**Replacements at the interface of a three-helix minibinder and a YhcG N-terminal domain**

A tryptophan, followed directly by a phenylalanine, gives this target site its most distinctive feature: an aromatic patch bordered by leucines and ringed by arginines. The target is a YhcG N-terminal domain-containing protein from Burkholderiaceae, and the sequence used may be one domain of it. All structures and outcomes reported here are computed; none is an experimental measurement.

Target sequence: MTDNLPNGSWGEDYKRWLAELKQRVERARLRAATSVNRELVTLYWQIGREILDRQRRQGWGAGVIDQLATDLKAAFPDMRGFSPRNLKYMRALAQAWPDVEFVQQPAAQLPWFHLCTLLDKVKDQEQRSWYADKTLEHGWSRQVLTMQIETAANREPAAP

Starting binder, 86 residues: NEAEEELGEEVEAMLSVLRRLAEESGEDAREFLESARAEFEEVVAEMEELLAEADEDEREEIVEDYADFLSMFFQIIVARARRLNQ

Predicted starting complex, target first:
């Protein structure tokens, strides 16, 4: 990304946004007092929120994820978590749980890949919240969560 | 496969760094590192369970996803441990 970008590309608004996002990532790396998983999940939600808000409010196109993946990898070469695939999961997380108080919700306590499983396999948000609650209540592993989702689908056979 | 073997080597290298860091750390950082390493190992165990049942396409996705997550997890552990030692 250069300082001389044309209109309609990744200009000064993007550069300022990227700088602020970099600071948020740095703070998450240094924050004490929470479990490592919860800190990562919170950071991922915040990144997803920023992507979603910019795409909705400022018309940033689908290419923002690919560009962000490239720029974050350049800024943090020792960190691998900024692939386009992972950034899409972060956006999906923020779309599914849009409340700014995300850290106070049961979903924020789940391991990251439990959340990815819910995002992939359950489309109804009310059901996602139900599975999040049950996972915490019963201590379900990722494999058990998957089985519970798939078993529920089998109890309600699809009509042709 | 090559990506799965590479991740295994990276995981061992990361765990080795965490052990050395704990040996060089004061009590607060060492306590944190013990807890964080246990969390890290739980994620590795989860990945291994999934790989045991996965087909080839599923294995590639699992390895990519867990490599990304474990790398981020490791970086946060190291950064916090270094702060606790200051």
């Amino acid at each position: 990304m250069t300082d001389n970008l044309p209109n309609g590309s990744w200009g000064e608004d993007y550069k300022r946004w990227l700088a602020e996002l970099k600071q948020r990532v740095e703070r998450a790396r240094l924050r004490a007092a929470t479990s490592v998983n919860r800190e990562l999940v919170t950071l991922y939600w915040q990144i997803g929120r920023e992507i979603l808000d910019r795409q909705r409010r400022q018309g940033w196109g689908a290419g923002v994820i690919d560009q962000l993946a490239t720029d974050l990898k350049a800024a943090f070469p020792d960190m691998r978590g900024f692939s386009p695939r992972n950034l899409k999961y972060m956006r999906a997380l923020a779309q599914a749980w849009p409340d700014v108080e995300f850290v106070q919700q049961p979903a924020a306590q789940l391991p990251w890949f439990h959340l990815c499983t819910l995002l992939d396999k359950v489309k109804d948000q009310e059901q996602r919240s139900w599975y999040a609650d049950k996972t915490l209540e019963h201590g379900w592993s990722r494999q058990v969560l998957t089985m519970q989702i798939e078993t529920a689908a089998n109890r309600e056979p699809a009509a042709p | 496969n090559e990506a799965e073997e590479e991740l295994g080597e990276e995981v061992e290298a990361m765990l080795s760094v965490l052990r050395r860091l704990a040996e060089e750390s004061g009590e607060d950082a060492r306590e944190f590192l013990e807890s964080a390493r246990a969390e890290f190992e739980e994620v590795v165990a989860e990945m291994e369970e999934l790989l045991a049942e996965a087909d080839e396409d599923e294995r590639e996705e699992i390895v990519e996803d867990y490599a990304d997550f474990l790398s981020m997890f490791f970086q946060i552990i190291v950064a916090r441990a270094r702060r606790l030692n200051q």

The aromatic pair is target Trp112 and Phe113. Nearby, target Val36, Leu40 and Leu43 form a nonpolar helical surface, and target Arg80, Arg85 and Arg142 supply positive charge. The binder's third helix covers the nonpolar surface with Phe69, Met72, Phe73 and Ile76, while Glu10, Glu61 and Asp65 form salt bridges with the arginines. On the second helix, Glu39 hydrogen-bonds to the backbone of target Val36. Each candidate below is compared with the working design, the best one so far.

1. The first candidate carries Leu50His/Arg80Tyr, on helices 2 and 3. In terms of binding the target, the pair presumably makes the binder superior to the starting design, and both replacements are carried forward. Leu50 only packs against target Arg142; His50 packs there and also hydrogen-bonds to it. Arg80 gives up a salt bridge with target Glu39 and a hydrogen bond to the backbone of Thr34, while Tyr80 packs on target Leu30, Ala32 and Ala33. The tyrosine ring probably suits this small nonpolar patch, though the two effects are not separated.

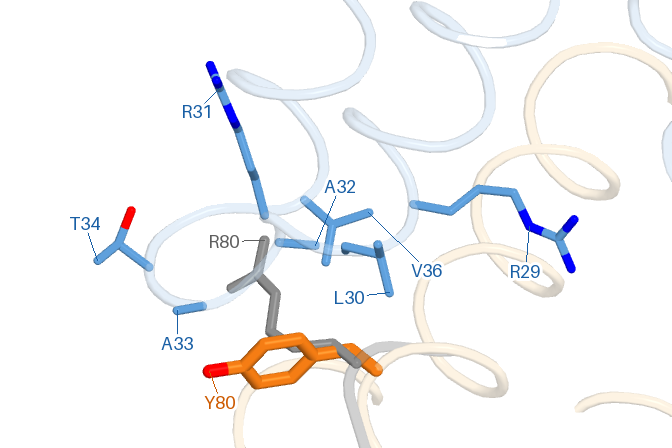
Arg80Tyr beside target Leu30, Ala32 and Ala33, with the old side chain gray, the new one orange and the target's residues blue. Only one of the repeated predictions is pictured each time, with dashes for its possible hydrogen bonds; only those that persist from model to model count as bonds in the text.

2. The next candidate carries Gln75Phe/Tyr80Met, both on helix 3. With them, the binder is probably no different from the working design, which stays as it is. Gln75 hydrogen-bonds to the backbone of target Asp78 and packs on Asp78 and Met79; Phe75 keeps only the Met79 contact. Met80 leaves the Leu30 and alanine patch and rests on target Glu39 instead. Nonpolar contact by the new side chains may offset what is lost.

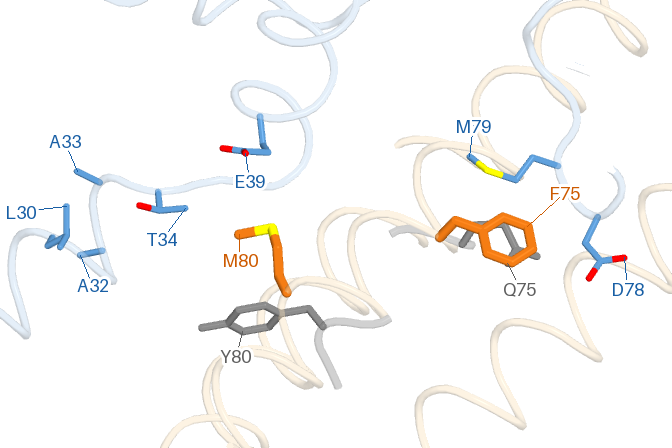
Tyr80Met and Gln75Phe, with target Leu30, Glu39, Asp78 and Met79 among the residues drawn.

3. This candidate carries Tyr66Phe/Tyr80Ile on helix 3. Provided both are present, the binder's hold on the target is predicted to loosen severely, and neither is kept. Phe66 still packs on target Phe113, as Tyr66 does. Ile80, in contrast, makes no lasting contact where Tyr80 covers target Leu30, Ala32 and Ala33. That lost contact probably contributes, but the pair does not isolate it.

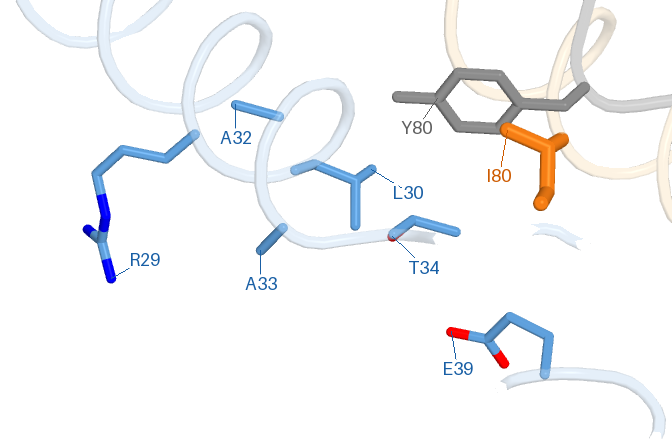
Tyr80Ile near target Leu30, Ala32 and Ala33.

4. Three replacements come together here: Glu39His/Glu46Phe on helix 2 and Asp68Tyr on helix 3. In terms of binding the target, they presumably make the binder far inferior to the working design, which stands. In that design Glu39 hydrogen-bonds to target Ser35 and the Val36 backbone, Glu46 packs on Arg142, and Asp68 pairs with Arg80 and hydrogen-bonds to Ser83. The model gives no reliable placement for the new side chains, so contacts cannot be compared. Removing three acidic groups from an arginine-rich site is one possible cause.

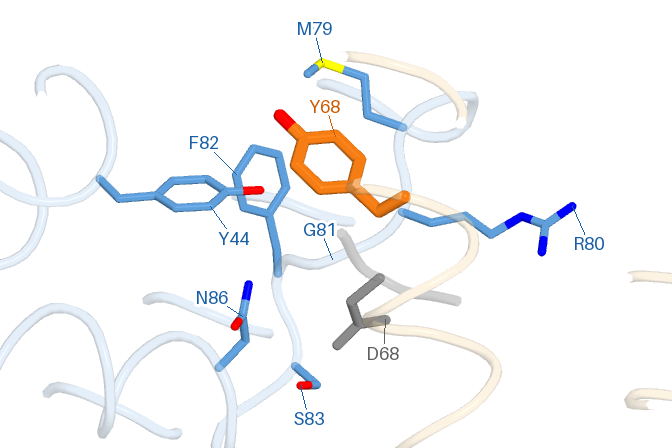
Asp68Tyr near target Arg80, Gly81 and Ser83.

5. The candidate carries Glu39His/Glu53Gln on helix 2 and Phe69Leu on helix 3. With this set, it is probably a much weaker binder than the working design, and nothing is carried forward. His39 loses both hydrogen bonds made by Glu39. Gln53 gives up a salt bridge with target Arg142 for a faint touch on Gln143. Leu69 retains target Leu40, Trp112 and Phe113 but loses Tyr44. Neutral glutamine cannot replace the charge pairing, which may account for part of the decline.

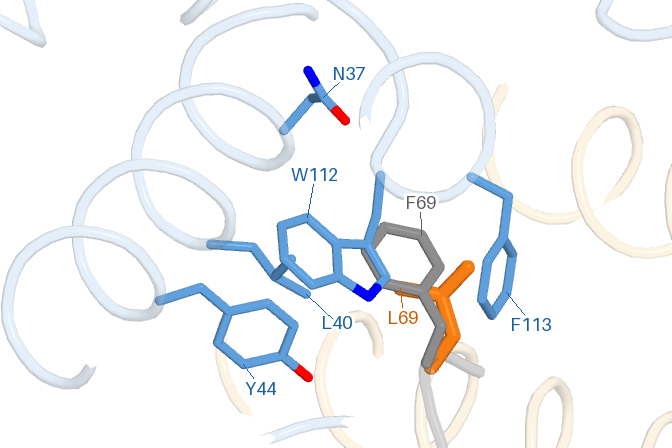
Phe69Leu against target Leu40, Tyr44, Trp112 and Phe113.

6. Ala3Leu, His50Arg and Arg83Lys place one replacement on each helix. Provided they are present, the binder's hold on the target will probably stay about the same, and the working design is retained. Residue 3 has no lasting contact before or after. Arg50 still packs on target Arg142 but brings like charge close to it, and the hydrogen bond is lost. Lys83 drops the contacts Arg83 makes with target Leu30. These losses would suggest a decline, so the contacts do not explain the even result.

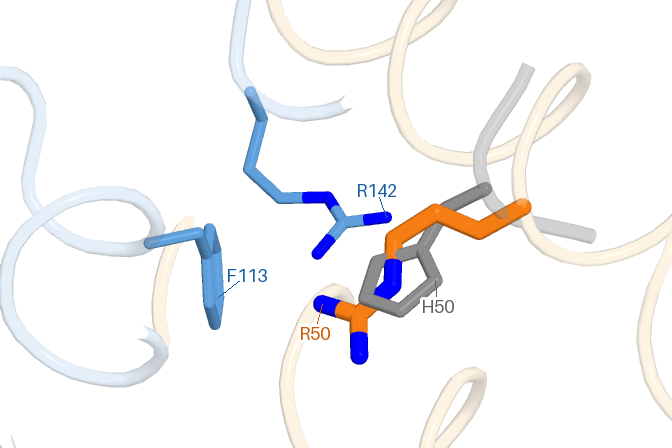
His50Arg beside target Arg142 and Phe113.

7. Glu10Asp on helix 1 is paired with His50Asn on helix 2. In terms of binding the target, the pair presumably makes the binder inferior to the working design, which is unchanged. Glu10 forms a salt bridge with target Arg80; Asp10 makes no lasting contact, perhaps because its side chain is shorter. Asn50 keeps the hydrogen bond to target Arg142 but not the packing of His50. Which replacement matters more is unresolved.

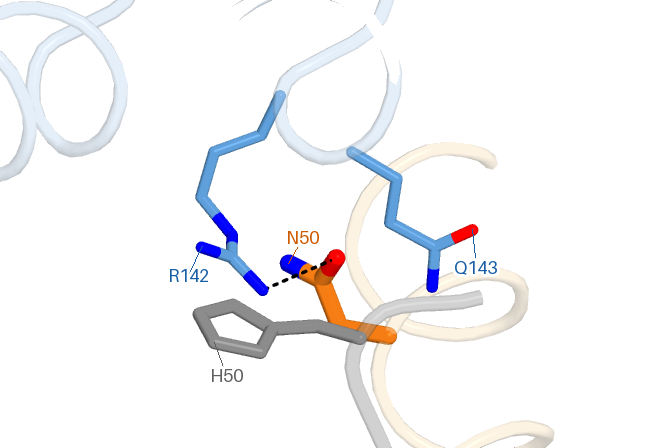
His50Asn near target Arg142 and Gln143.

8. Glu39Lys on helix 2 is combined with Glu61Pro on helix 3. With both, the candidate is probably a weaker binder than the working design, and neither is adopted. Lys39 loses the hydrogen bonds to target Ser35 and the Val36 backbone. Pro61 barely reaches target Arg85, with which Glu61 forms a salt bridge. Proline carries no charge to pair with arginine, a likely part of the loss.

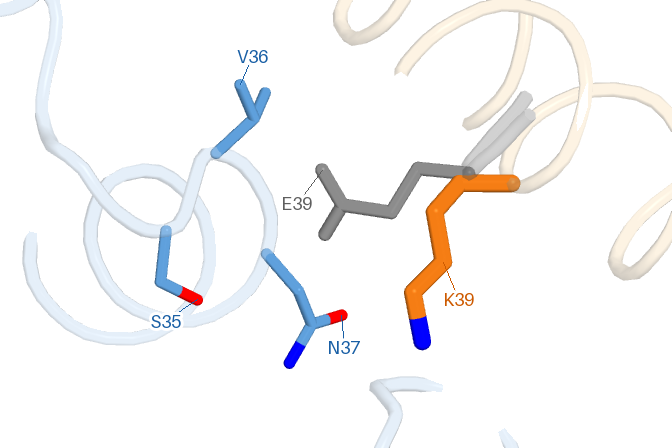
Glu39Lys near target Ser35, Val36 and Asn37.

9. Met72Ala/Ala79Val alters two helix 3 positions. Provided the pair is present, the binder's hold on the target is expected to remain about equal, and the working design stays in place. Ala72 still packs on target Leu40 and Met79 but loses Gly81 and Phe82. Val79 gives up only a marginal touch on Arg29. The retained nonpolar contacts may be enough, even though the salt bridge between Glu10 and target Arg80 also disappears.

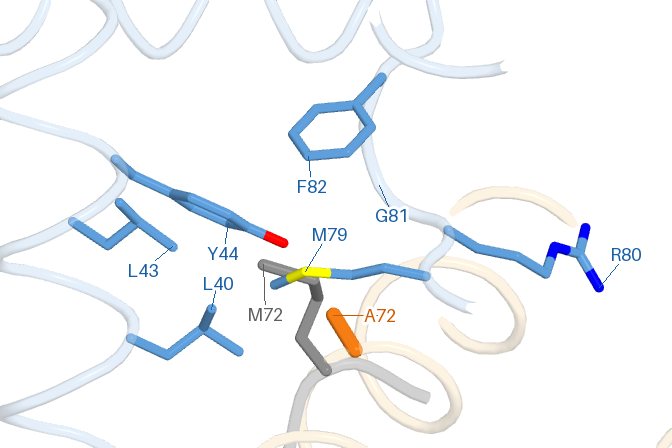
Met72Ala near target Leu40, Met79, Gly81 and Phe82.

10. Glu46Tyr/His50Trp puts two large aromatic residues on helix 2. In terms of binding the target, the pair presumably makes the binder far inferior to the working design, which is kept. Tyr46 exchanges target Arg142 for Pro111 and His114. Trp50 packs on Phe113 and Arg142 but loses the hydrogen bond of His50. The new contacts alone would not predict so large a decline; the added bulk may disturb the surroundings, where Asp68 loses its hydrogen bond to target Ser83.

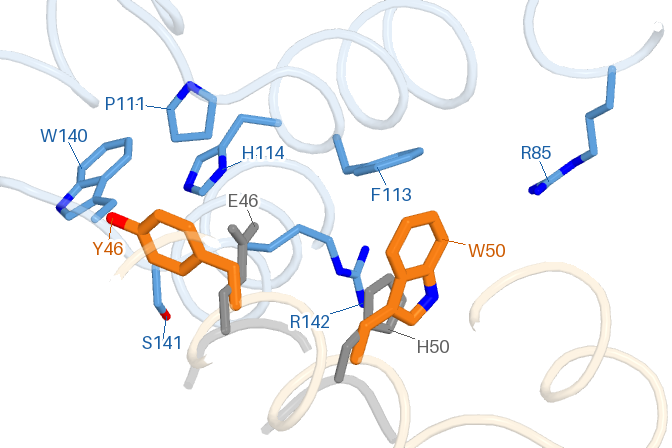
Glu46Tyr and His50Trp, with target Pro111, Phe113, His114 and Arg142 among the residues drawn.

11. Phe69Ile/Gln75Tyr lies on helix 3. With this pair, the candidate is probably a weaker binder than the working design, and both are set aside. Ile69 touches the same target residues as Phe69: Leu40, Tyr44, Trp112 and Phe113. Tyr75 likewise keeps the packing and backbone hydrogen bond of Gln75. The contact lists therefore do not explain the decline, though isoleucine lacks an aromatic ring to set against Trp112 and Phe113.

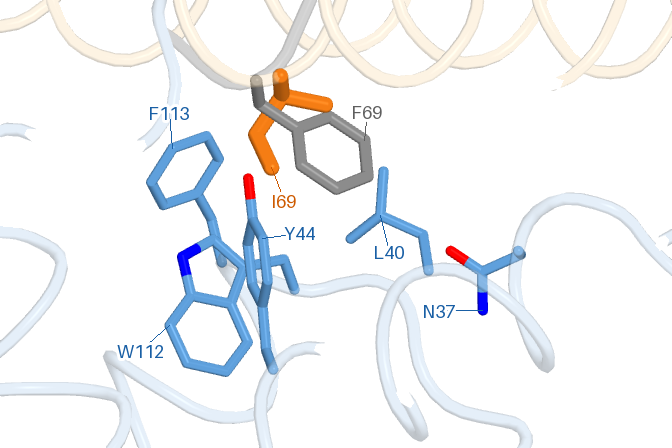
Phe69Ile against target Leu40, Tyr44, Trp112 and Phe113.

12. The candidate carries Glu39Pro on helix 2 and Phe69Tyr/Tyr80Asp on helix 3. Provided all three are present, the binder's hold on the target is predicted to loosen, and the working design stands. Pro39 makes no lasting contact. Tyr69 keeps every contact of Phe69 and adds a hydrogen bond to target Asn37, which does not rescue the set. Asp80 leaves the Leu30 and alanine patch and sits near target Glu39, where like charges probably repel.

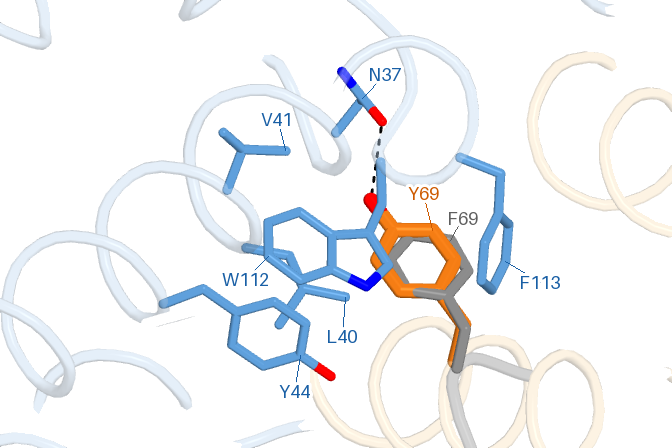
Phe69Tyr near target Asn37, Leu40, Trp112 and Phe113.

13. Phe73Gln/Tyr80Phe changes two helix 3 positions. In terms of binding the target, the pair presumably makes the binder inferior to the working design, so neither is retained. Phe73 packs on target Val36, Asn37 and Leu40; Gln73 only grazes Val36 and Leu40. Phe80 has no lasting contact, although it differs from Tyr80 only by a hydroxyl group. Polar glutamine probably suits the nonpolar surface poorly.

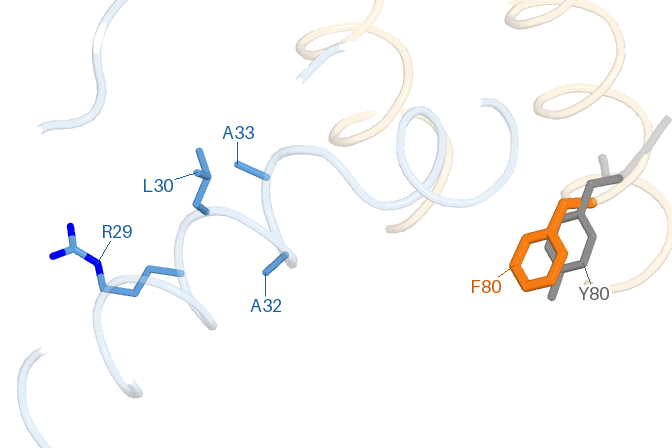
Tyr80Phe near target Leu30, Ala32 and Ala33.

14. Asp68Gln/Phe73Met/Ile76Phe changes three helix 3 positions. With them, the candidate is probably a stronger binder than the working design, and all three are carried forward. Gln68 gives up the salt bridge with target Arg80 but packs on it and keeps the hydrogen bond to Ser83. Met73 still covers Val36 and Leu40. Phe76 trades Val36 for Ala28 and Leu43 while keeping Arg29 and Leu40. Its larger nonpolar side chain may help, but the set does not assign credit.

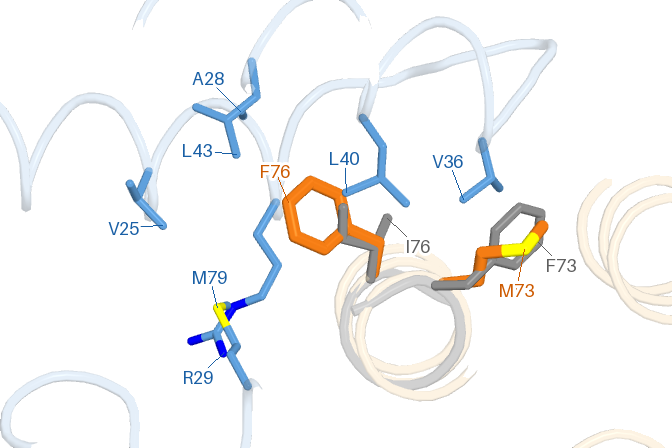
Ile76Phe and Phe73Met, with target Ala28, Val36, Leu40 and Leu43 among the residues drawn.

15. Glu39Ile on helix 2 is joined by Ala79Arg on helix 3. Provided both are present, the binder's hold on the target is expected to loosen greatly, and the working design does not change. Glu39 now hydrogen-bonds to target Ser35 and to the backbone of Val36 and Asn37; Ile39 merely grazes Ala33. Arg79 loses the packing of Ala79 on target Arg29. Isoleucine's side chain cannot hydrogen-bond, which probably accounts for some of the loss.

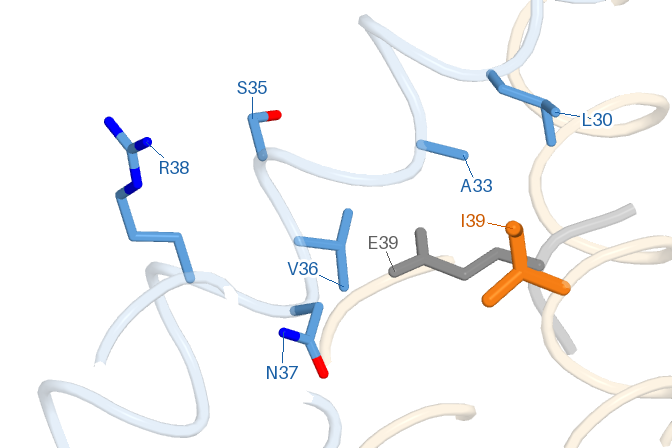
Glu39Ile near target Ala33, Ser35, Val36 and Asn37.

16. Phe69Val/Ser71Leu again alters helix 3. In terms of binding the target, the pair presumably makes the binder far inferior to the working design, which remains. Phe69 packs on target Leu40, Tyr44, Trp112 and Phe113, while Ser71 hydrogen-bonds to the backbone of Asp78 and packs on Arg80. The new side chains have no dependable modelled position, so their contacts cannot be read. Valine's smaller, non-aromatic side chain may fill the aromatic site poorly.

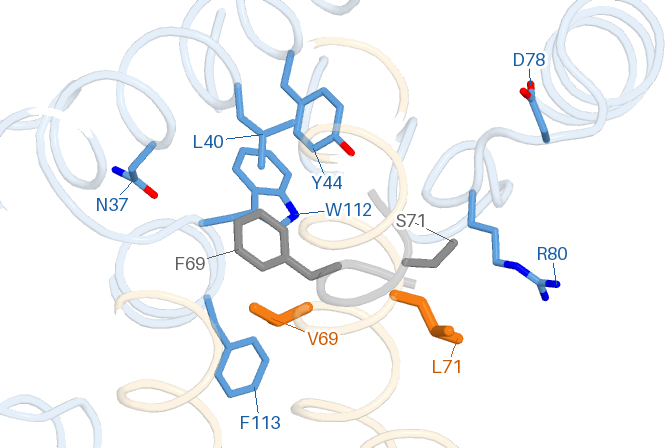
Phe69Val and Ser71Leu, with target Leu40, Asp78, Trp112 and Phe113 among the residues drawn.

17. Gln68Arg/Phe76Val revisits two helix 3 positions. With this pair, the candidate is probably a weaker binder than the working design, and neither is adopted. Arg68 keeps the packing on target Arg80 and the hydrogen bond to Ser83, but brings positive charge near Arg80. Val76 packs on Val36 and Leu40, losing Ala28, Arg29 and Leu43. The smaller side chain covers less of the target, a plausible reason for the decline.

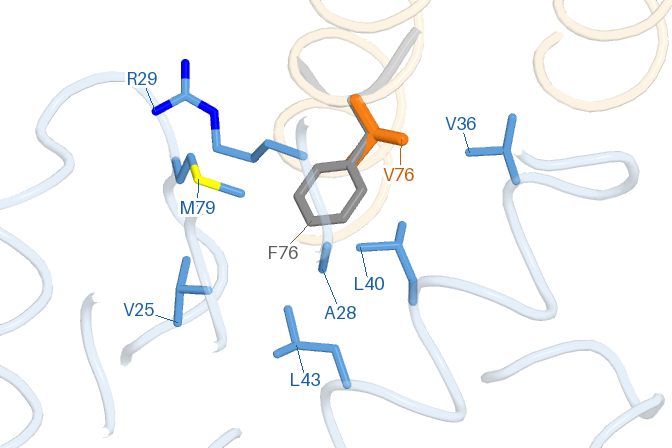
Phe76Val near target Ala28, Arg29, Leu40 and Leu43.

The best design is therefore the one reached with candidate 14. It combines Leu50His, Arg80Tyr, Asp68Gln, Phe73Met and Ile76Phe, and is predicted to bind far better than the starting design.

Final binder: NEAEEELGEEVEAMLSVLRRLAEESGEDAREFLESARAEFEEVVAEMEEHLAEADEDEREEIVEDYAQFLSMMFQFIVAYARRLNQ

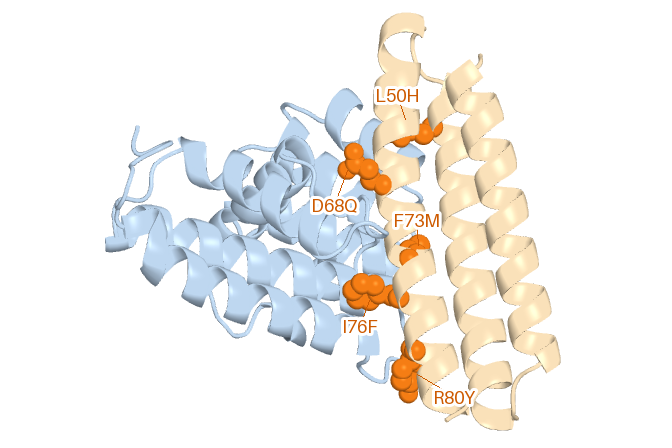
The whole final complex, with the target pale blue, the binder pale orange and the side chains that differ from the start shown as orange spheres.

**What this target wants from a binder**

The predictions favor a nonpolar third helix framed by selective polar contacts. Position 69 carries the aromatic site: phenylalanine is favored against target Leu40, Tyr44, Trp112 and Phe113, and every set containing leucine, isoleucine, valine or tyrosine there scores as weaker. At 76, phenylalanine belongs to the best set and valine to a weaker one. At 73, methionine or phenylalanine suits target Val36 and Leu40 better than glutamine appears to. Position 72 seems more tolerant, since alanine appears in an even result.

On helix 2, Glu39 is the clearest polar position. Histidine, lysine, proline and isoleucine all lose its hydrogen bonds, and all occur in weaker candidates, though never alone. Near target Arg142, histidine at 50 is favored; arginine appears tolerated, while sets with asparagine or tryptophan fare worse. Acidic Glu46 and Glu61 are also best left in place, since the sets that replace them decline.

At 80, tyrosine is favored, methionine appears acceptable, and isoleucine, phenylalanine and aspartate occur only in weaker sets. At 68, glutamine joins the best set, so a negative charge facing target Arg80 is not essential there; tyrosine and arginine look less suitable. Things to avoid are lost hydrogen bonds at 39, small or polar substitutes on the nonpolar face, and bulky aromatics at 46 and 50. Because every candidate combines replacements, these preferences are inferences about positions, not isolated effects.